Reading the interface between a minibinder and mouse Absent in melanoma 2

Target, mouse Absent in melanoma 2: MESEYREMLLLTGLDHITEEELKRFKYFALTEFQIARSTLDVADRTELADHLIQSAGAACAVTKAINIFQKLNYMHIANALEEKKKEASEETDGGRTGSHQRRFTERSTCCHGAESYKSL

Starting binder, 90 residues: NMTAREHIDRAIRHFRRRLKEAKKKGKYSKRERRKRLDVLKLLLKGYRKSIDKEIRELRKRDRRKARRLERRMKREFRKIERKIDRLERQ

Co-folded model of the target and the binder:
Amino acid sequence: MESEYREMLLLTGLDHITEEELKRFKYFALTEFQIARSTLDVADRTELADHLIQSAGAACAVTKAINIFQKLNYMHIANALEEKKKEASEETDGGRTGSHQRRFTERSTCCHGAESYKSL
Amino acid sequence: NMTAREHIDRAIRHFRRRLKEAKKKGKYSKRERRKRLDVLKLLLKGYRKSIDKEIRELRKRDRRKARRLERRMKREFRKIERKIDRLERQ
């Protein structure tokens, strides 16, 4: 599950941008994720994928990465990642397990880019 | 903003590089090569979708150029698909 999302970020996403584009991706990752700049600056693509997942969780990391690729106008990658995310979600959910209504829709699994449950 | 032509050219260069890497003897296991080829197919679909939108906008302003670029994209992307299919059989 988590390894499938890590592979998705790498093989479908990060591996298909240049080093210059990767620097731009990292710049937007500072605002979307809770990762120190020094950590991002030295991370290779594999390390970066792991950091993204550890920061936001696997599904949320993919959603935020798609958003970053859209902001950078790398729509071919954003579109490919959307397709892969849809496939993974369908396999994992196995249809209607748990309920008709998905709880993540209500919470937006990615609403906590900067601030999580740390208030008290 | 990248023109439709520039987008097509960039896609072709990218796929040629990735296919050359996937063809390299000993670089990837058969399973790893298959995964990368599957991703390349998906990315090609993504490029097609994106470039089709750009060509549709261009058609409003220059129908002849849009037709030329669409034919070129279809021809070159079909070549890329055939190379992917060939490598999958190896």

The site is a helical surface of the target that includes E7, L11, T12 and H16 and, further along the chain, H76, I77, A80, E83 and K84. The binder's second helix lies across it, with K35, V39, L42, L43 and Y47 in contact. From the binder's first helix, R10 forms a salt bridge with target E21, H14 hydrogen-bonds to target H16, and R18 to the backbone of target D15.

All structures and binding outcomes here are computed, not measured. Each step mutates the current lead, the best design so far, and is compared with it. Mutations always refer to the binder, and the starting design is the first lead.

Does the combination R36->H, L43->K and Y47->R favour or disfavour predicted binding? It strongly disfavours it and is dropped. In the lead, R36 grazes target L11, L43 nestles against target H16, I77 and A80, and Y47 rests on target H76 and hydrogen-bonds to it. The variant cannot be placed reliably, so its contacts are unknown. A charged lysine in the largely nonpolar seat of L43 is a plausible cause, though the three effects cannot be separated.

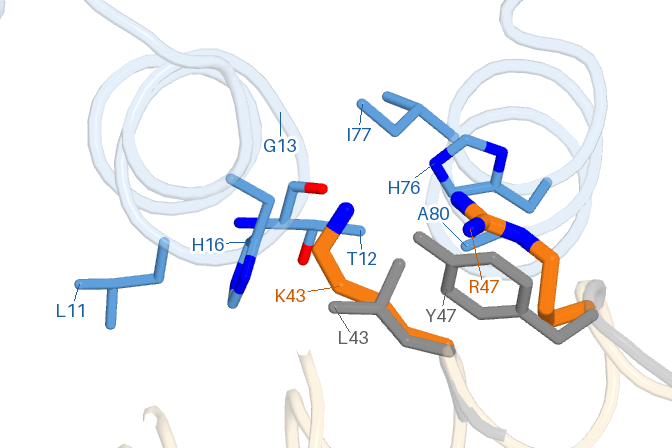
L43->K and Y47->R laid onto the earlier pose near target H16, H76, I77 and A80, with old side chains gray, new ones orange and target residues blue. Here and below, any dashes link polar atoms that lie close in one sampled model; some don't hold up in repeat predictions, and the text doesn't count them.

For the variant with R10->K, K35->D and L43->P, which way does predicted binding move? Steeply downward, so the lead stands. No trustworthy pose emerges, and each mutation carries a risk. Lysine may not reproduce the salt bridge from R10 to target E21, aspartate puts a negative charge where K35 pairs with target E7, and proline tends to break a helix, here in the middle of the binding face.

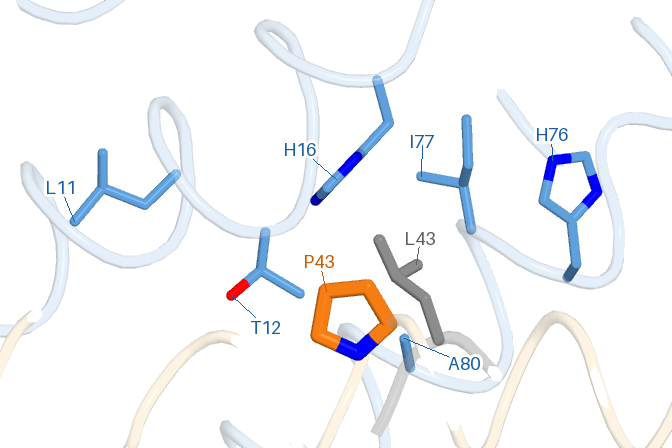
L43->P with target H16, I77 and A80.

Is the H14->E variant predicted to bind more tightly than the current lead? No, less tightly, and it is set aside. H14, on the first helix, lies against target H16 as well as hydrogen-bonding to it, whereas the glutamate variant has no dependable pose. Glutamate can accept hydrogen bonds, so the loss suggests that the flat ring matters, or that a negative charge is unwelcome here.

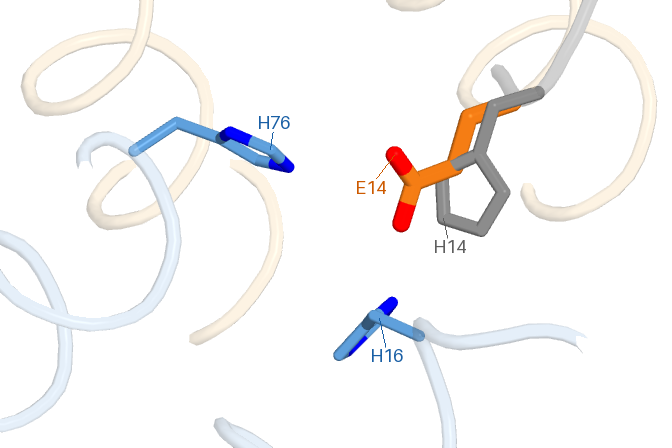
H14->E with target H16 and H76.

Do K45->R, Y47->F and D85->N together favour or disfavour predicted binding? They favour it, and all three pass into a new lead. F47 still rests on target H76, giving up the tyrosine's hydrogen bond, and binder R18 now leans on target D15. Neither position 45 on the second helix nor position 85 on the third holds a steady target contact, before or after. The hydroxyl at 47 appears dispensable, but no single mutation can claim the gain.

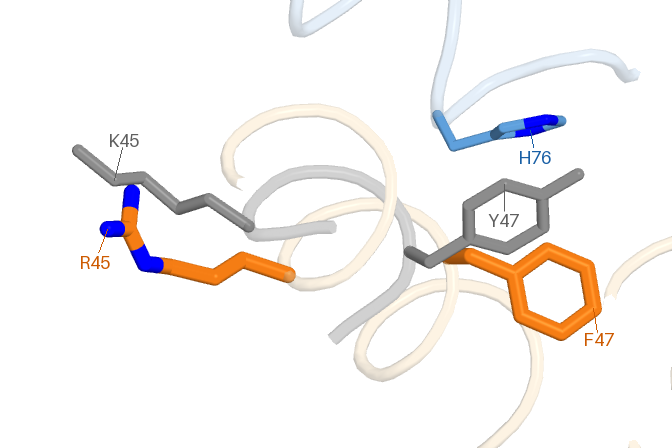
Y47->F and K45->R with target H76.

In which direction does R36->F shift predicted binding? Sharply downward, and the lead keeps its arginine. R36, on the second helix, lies against target L11, and the variant yields no reliable pose. A phenyl ring might seem a natural partner for leucine, so the old contact does not explain the result. The rigid ring may fit poorly, or the positive charge may be useful near this acidic part of the target.

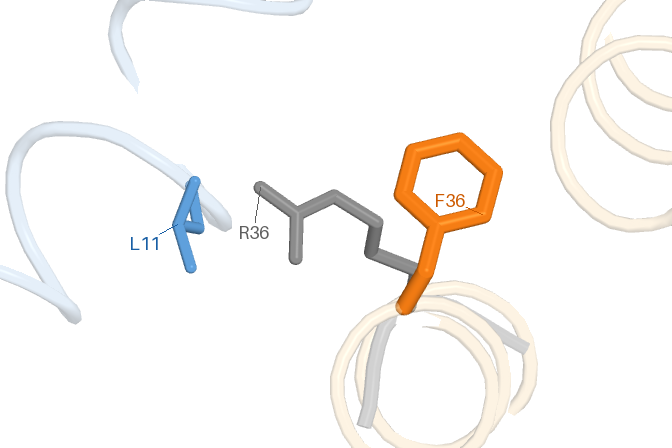
R36->F with target L11.

With K35->R, L40->Y and F47->Y, is the binder expected to hold the target more tightly than the current lead does? No, far less tightly, and none is kept. R35 retains the salt bridge to target E7 but loses the lysine's snug fit against it. Y40 presses on target H16, which L40 only brushes, and Y47 still meets target H76. Binder R18 no longer leans on target D15. These modest changes reveal no clear culprit, but they show that an added contact need not mean a better design.

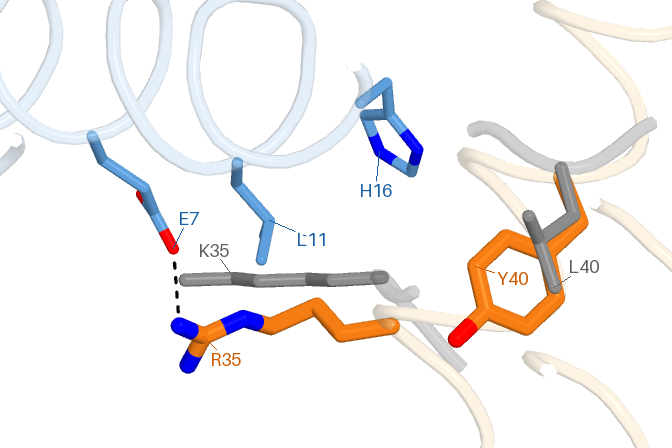
K35->R and L40->Y with target E7, L11 and H16.

Does the set R18->Q, R36->A and L43->E favour or disfavour predicted binding? It disfavours it heavily and is discarded, with no credible pose to inspect. The mutations remove the arginines that meet target D15 and L11, and put a carboxylate where L43 sits among target H16, H76, I77 and A80. Burying that charge is probably costly, although the lost arginines may contribute too.

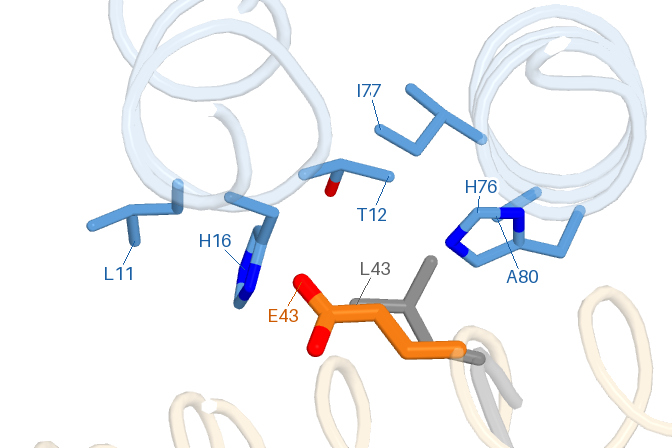
L43->E laid onto the earlier pose among target H16, H76, I77 and A80.

For the L40->A variant, which way does computed binding go? Downward, so leucine stays. L40 makes only glancing contact with target H16, and alanine has no steady contact at all. The pose shifts: binder R18 trades its close fit on target D15 for H16, V39 trades target T12 for L11, and R45 gains a salt bridge to target E83. A residue at the margin may thus help set how the whole helix sits.

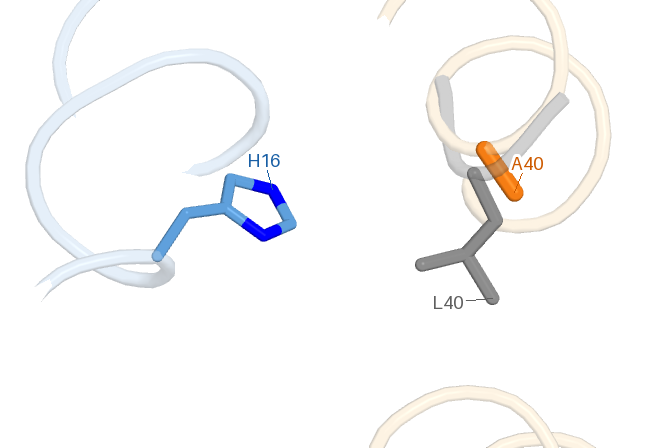
L40->A with target H16.

Is the H14->F variant predicted to grip the target more tightly than the current lead? Yes, much more tightly, and it becomes the lead. Phenylalanine gives up the hydrogen bond to target H16 but lies against both H16 and H76. Around it, binder R18 leaves target D15 to hydrogen-bond with H16, V39 picks up target L11, and R45 forms a salt bridge with target E83. Taken with the earlier glutamate, this suggests that position 14 is best served by a nonpolar ring reaching both histidines.

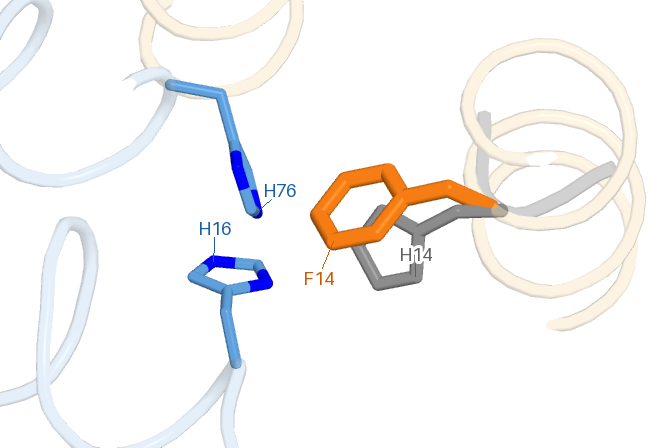
H14->F with target H16 and H76, the old binder laid onto the new pose.

Does R16->K favour or disfavour predicted binding? It does neither to any clear degree, and the lead is unchanged. Binder position 16, on the first helix, has no lasting contact with the target as either residue. Exchanging one long, positive side chain for another away from the interface presumably alters little that the target meets.

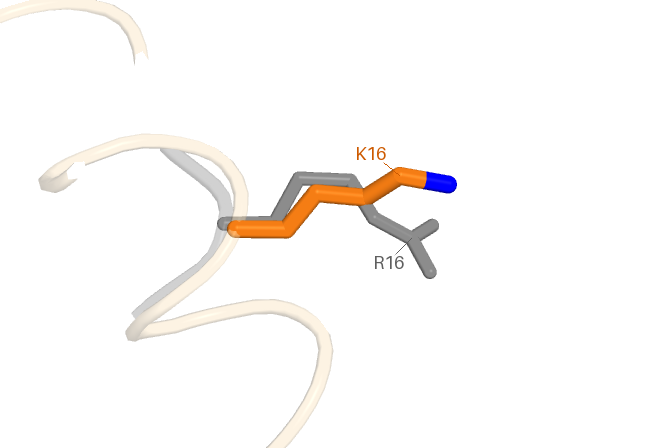
R16->K, with no target residue near enough to be drawn.

Where does predicted binding head with R18->Q, R36->Q and L43->E? A long way down, and the variant, which finds no convincing pose, is dropped. In the lead, R18 hydrogen-bonds to target H16, R36 skims target L11, and L43 fills its seat among target H16, H76, I77 and A80. Neither glutamine in place of alanine at 36 nor the presence of F14 rescues the pairing of Q18 with E43, whose separate effects remain unknown.

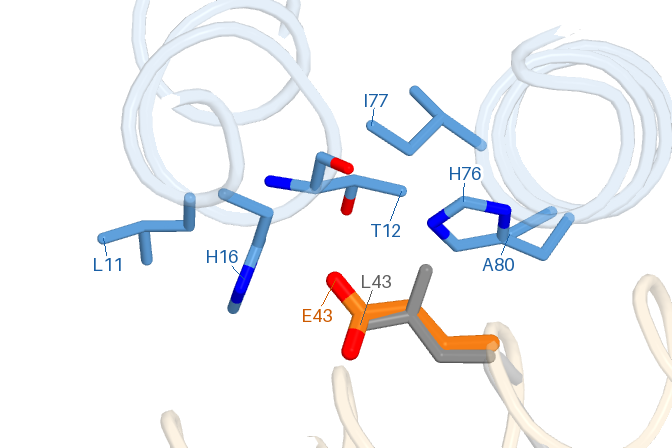
L43->E laid onto the earlier pose near target L11, T12, H16, H76, I77 and A80.

Is the F15->L variant expected to bind more tightly than the current lead? Yes, more tightly, and L15 is carried forward in the new lead. Neither side chain at this first-helix position touches the target steadily, so contacts do not explain the gain. Leucine suits helices well and might settle the binder's own fold next to F14, but that is conjecture.

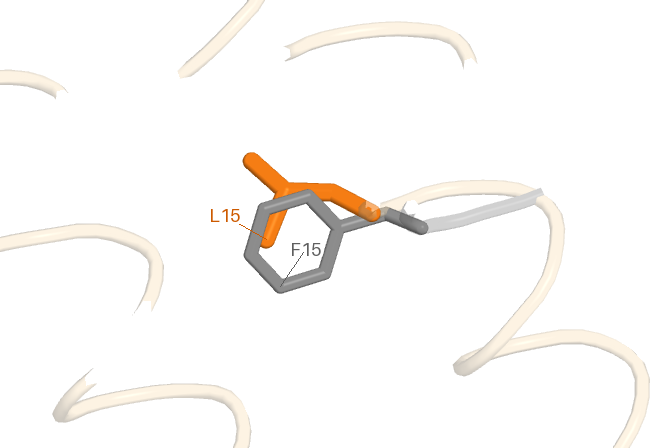
F15->L, with no target residue close enough to appear.

Does V39->N favour or disfavour modelled binding? It greatly disfavours it, and valine is retained. V39, on the second helix, fits against target L11, T12 and H16. Asparagine keeps touching L11 and T12 and adds hydrogen bonds to T12 and the backbone of L11, but loses H16. Those bonds probably fail to repay the cost of stripping water from an amide and giving up the valine's nonpolar fit.

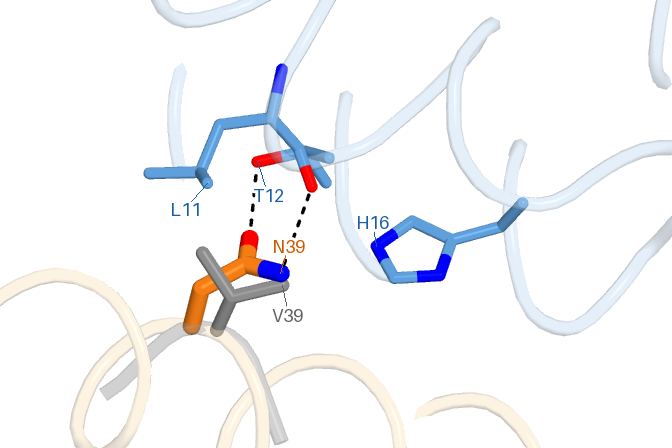
V39->N with target L11, T12 and H16.

For the variant carrying R18->E, K35->R and F47->Y, which way does predicted binding shift? Far downward, leaving the lead in place. E18 still hydrogen-bonds to target H16 and also lies against it, while Y47 adds a hydrogen bond to target H76. R35 keeps touching target L11 but loses E7, salt bridge included, and binder K49 parts from target N79. The lost charge pair is a reasonable suspect. However, both variants with R35 also carry Y47 and another mutation, so the arginine's own effect is untested.

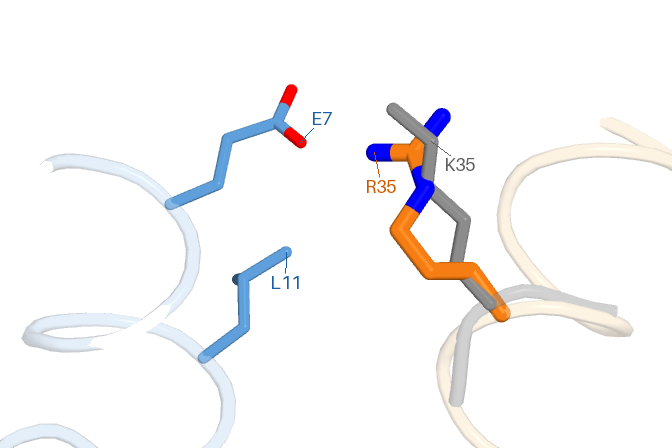
K35->R with target E7 and L11.

Is the L42->N variant predicted to bind more tightly than the current lead? No, much less tightly, and it is not kept. L42 extends from the second helix across target A80, E83 and K84, whereas asparagine reaches only A80 and K84. Although E83 and K84 have charged tips, their stems are hydrocarbon. Together with A80 they likely form a nonpolar shelf that leucine covers better than a small amide does.

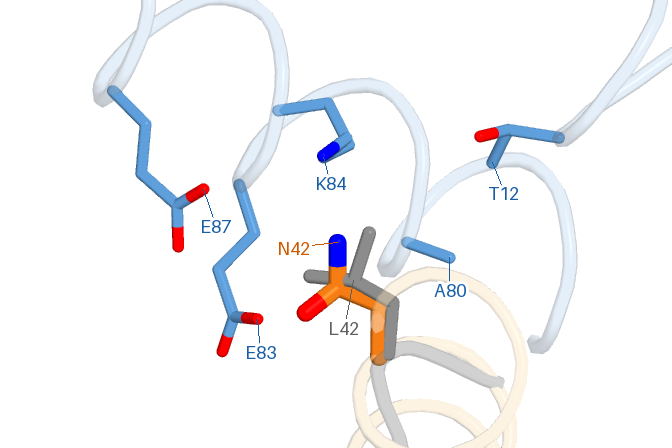
L42->N with target A80, E83 and K84.

Do L42->F, L43->H and G46->N favour or disfavour predicted binding? They disfavour it severely, leave no reliable pose and are all dropped. The two leucines flank target A80, and the backbone of G46 hydrogen-bonds to target N79. Two rigid rings, plus a side chain where glycine has none, may crowd a closely fitted stretch of helix. How much each contributes cannot be told.

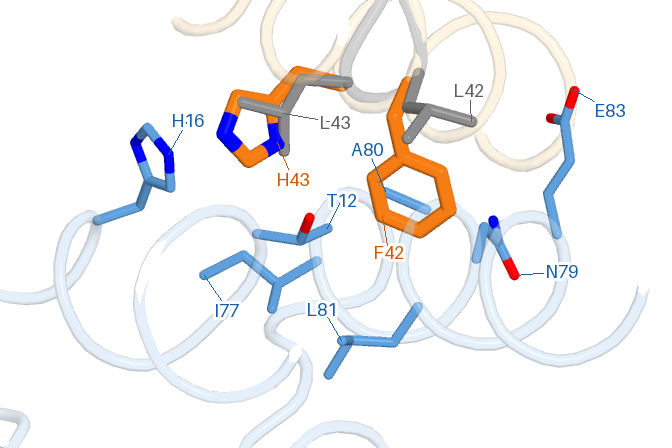
L43->H and L42->F laid onto the earlier pose near target H16, I77, A80 and E83.

In which direction does K35->N move predicted binding? Steeply downward, so lysine stays. K35 lays its long chain against target E7 and L11 and ends in a salt bridge with E7. The short, neutral asparagine has no steady contact with the target. This lone mutation shows that the position matters, probably through both reach and charge.

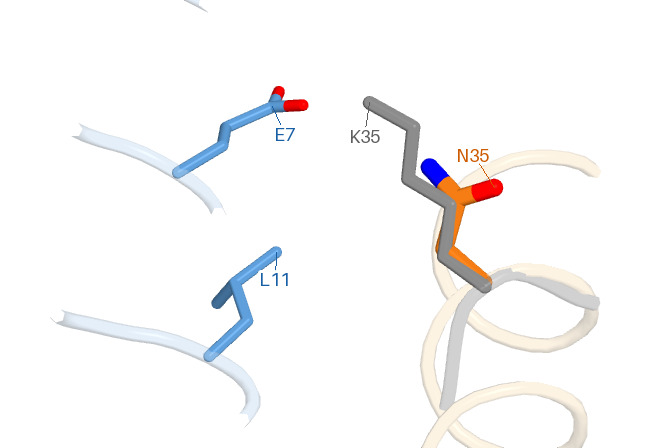
K35->N with target E7 and L11.

Should the variant with R36->N, L43->R and F47->M be expected to bind more tightly than the current lead? No, far less tightly, and it is set aside with its pose unresolved. It replaces the light touch of R36 on target L11, removes the ring that rests on target H76, and brings a bulky charge to the seat of L43 beside target I77 and A80. The result fits a need for a nonpolar residue at 43, though the other mutations could share the blame.

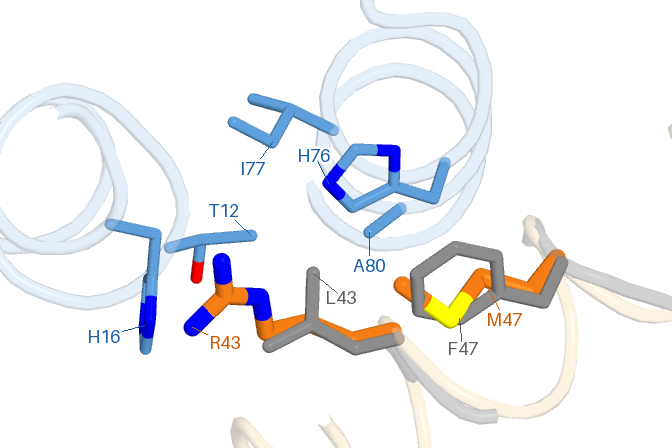
L43->R and F47->M laid onto the earlier pose near target H16, H76, I77 and A80.

Does V39->I favour or disfavour predicted binding? It disfavours it, though less than asparagine does, and the lead keeps valine. Isoleucine still meets target L11 and T12 but, like asparagine, loses H16. Nonpolar character seems to be only part of the requirement, since a single extra carbon apparently upsets the fit.

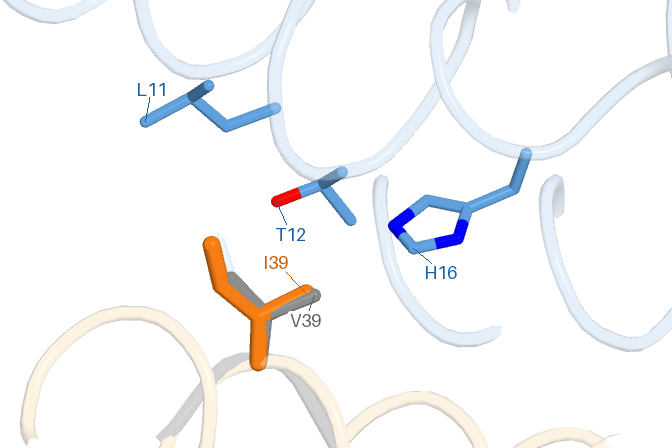
V39->I with target L11, T12 and H16.

The best design overall is the lead that emerges from the F15->L step. It carries H14->F, F15->L, K45->R, Y47->F and D85->N, has a confidently modelled interface, and is predicted to bind far better than the starting design.

Its sequence: NMTAREHIDRAIRFLRRRLKEAKKKGKYSKRERRKRLDVLKLLLRGFRKSIDKEIRELRKRDRRKARRLERRMKREFRKIERKINRLERQ

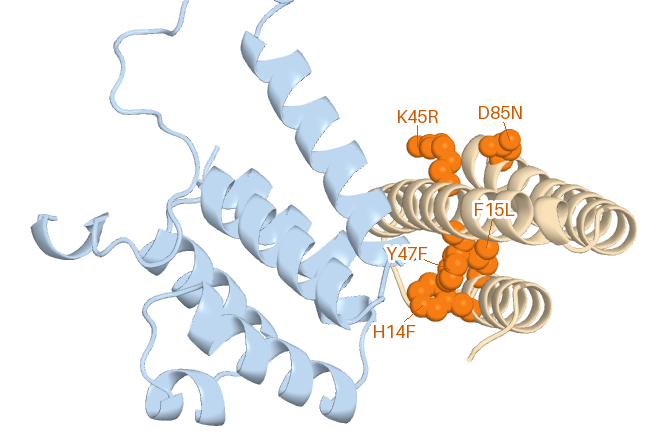
The whole final complex, with the target pale blue, the binder pale orange and the side chains that differ from the start as orange spheres.

For this target, the predictions favour a closely fitted nonpolar face on the binder's second helix. They favour valine at 39 against target L11, T12 and H16, and leucine at 42 across target A80, E83 and K84. Leucine at 43 fills the space among target H16, H76, I77 and A80, and every variant replacing it fares far worse, though always with other mutations present. On the first helix, phenylalanine at 14 spanning target H16 and H76 gives the largest isolated gain, and leucine at 15 helps without steady target contact.

Around this core, the predictions favour lysine at 35 paired with target E7, arginine over phenylalanine at 36, and leucine over alanine at 40. The best design also sets binder R18 against target H16, R45 against target E83, F47 against target H76, and G46 and K49 against target N79, although none of these is tested alone.

The predictions argue against polar residues at 39 and 42, extra bulk at 39, an acid at 14, a short neutral side chain at 35 and, less certainly, charge or proline at 43. Where the two compete on this surface, a well-fitted nonpolar contact is predicted to be worth more than an added hydrogen bond.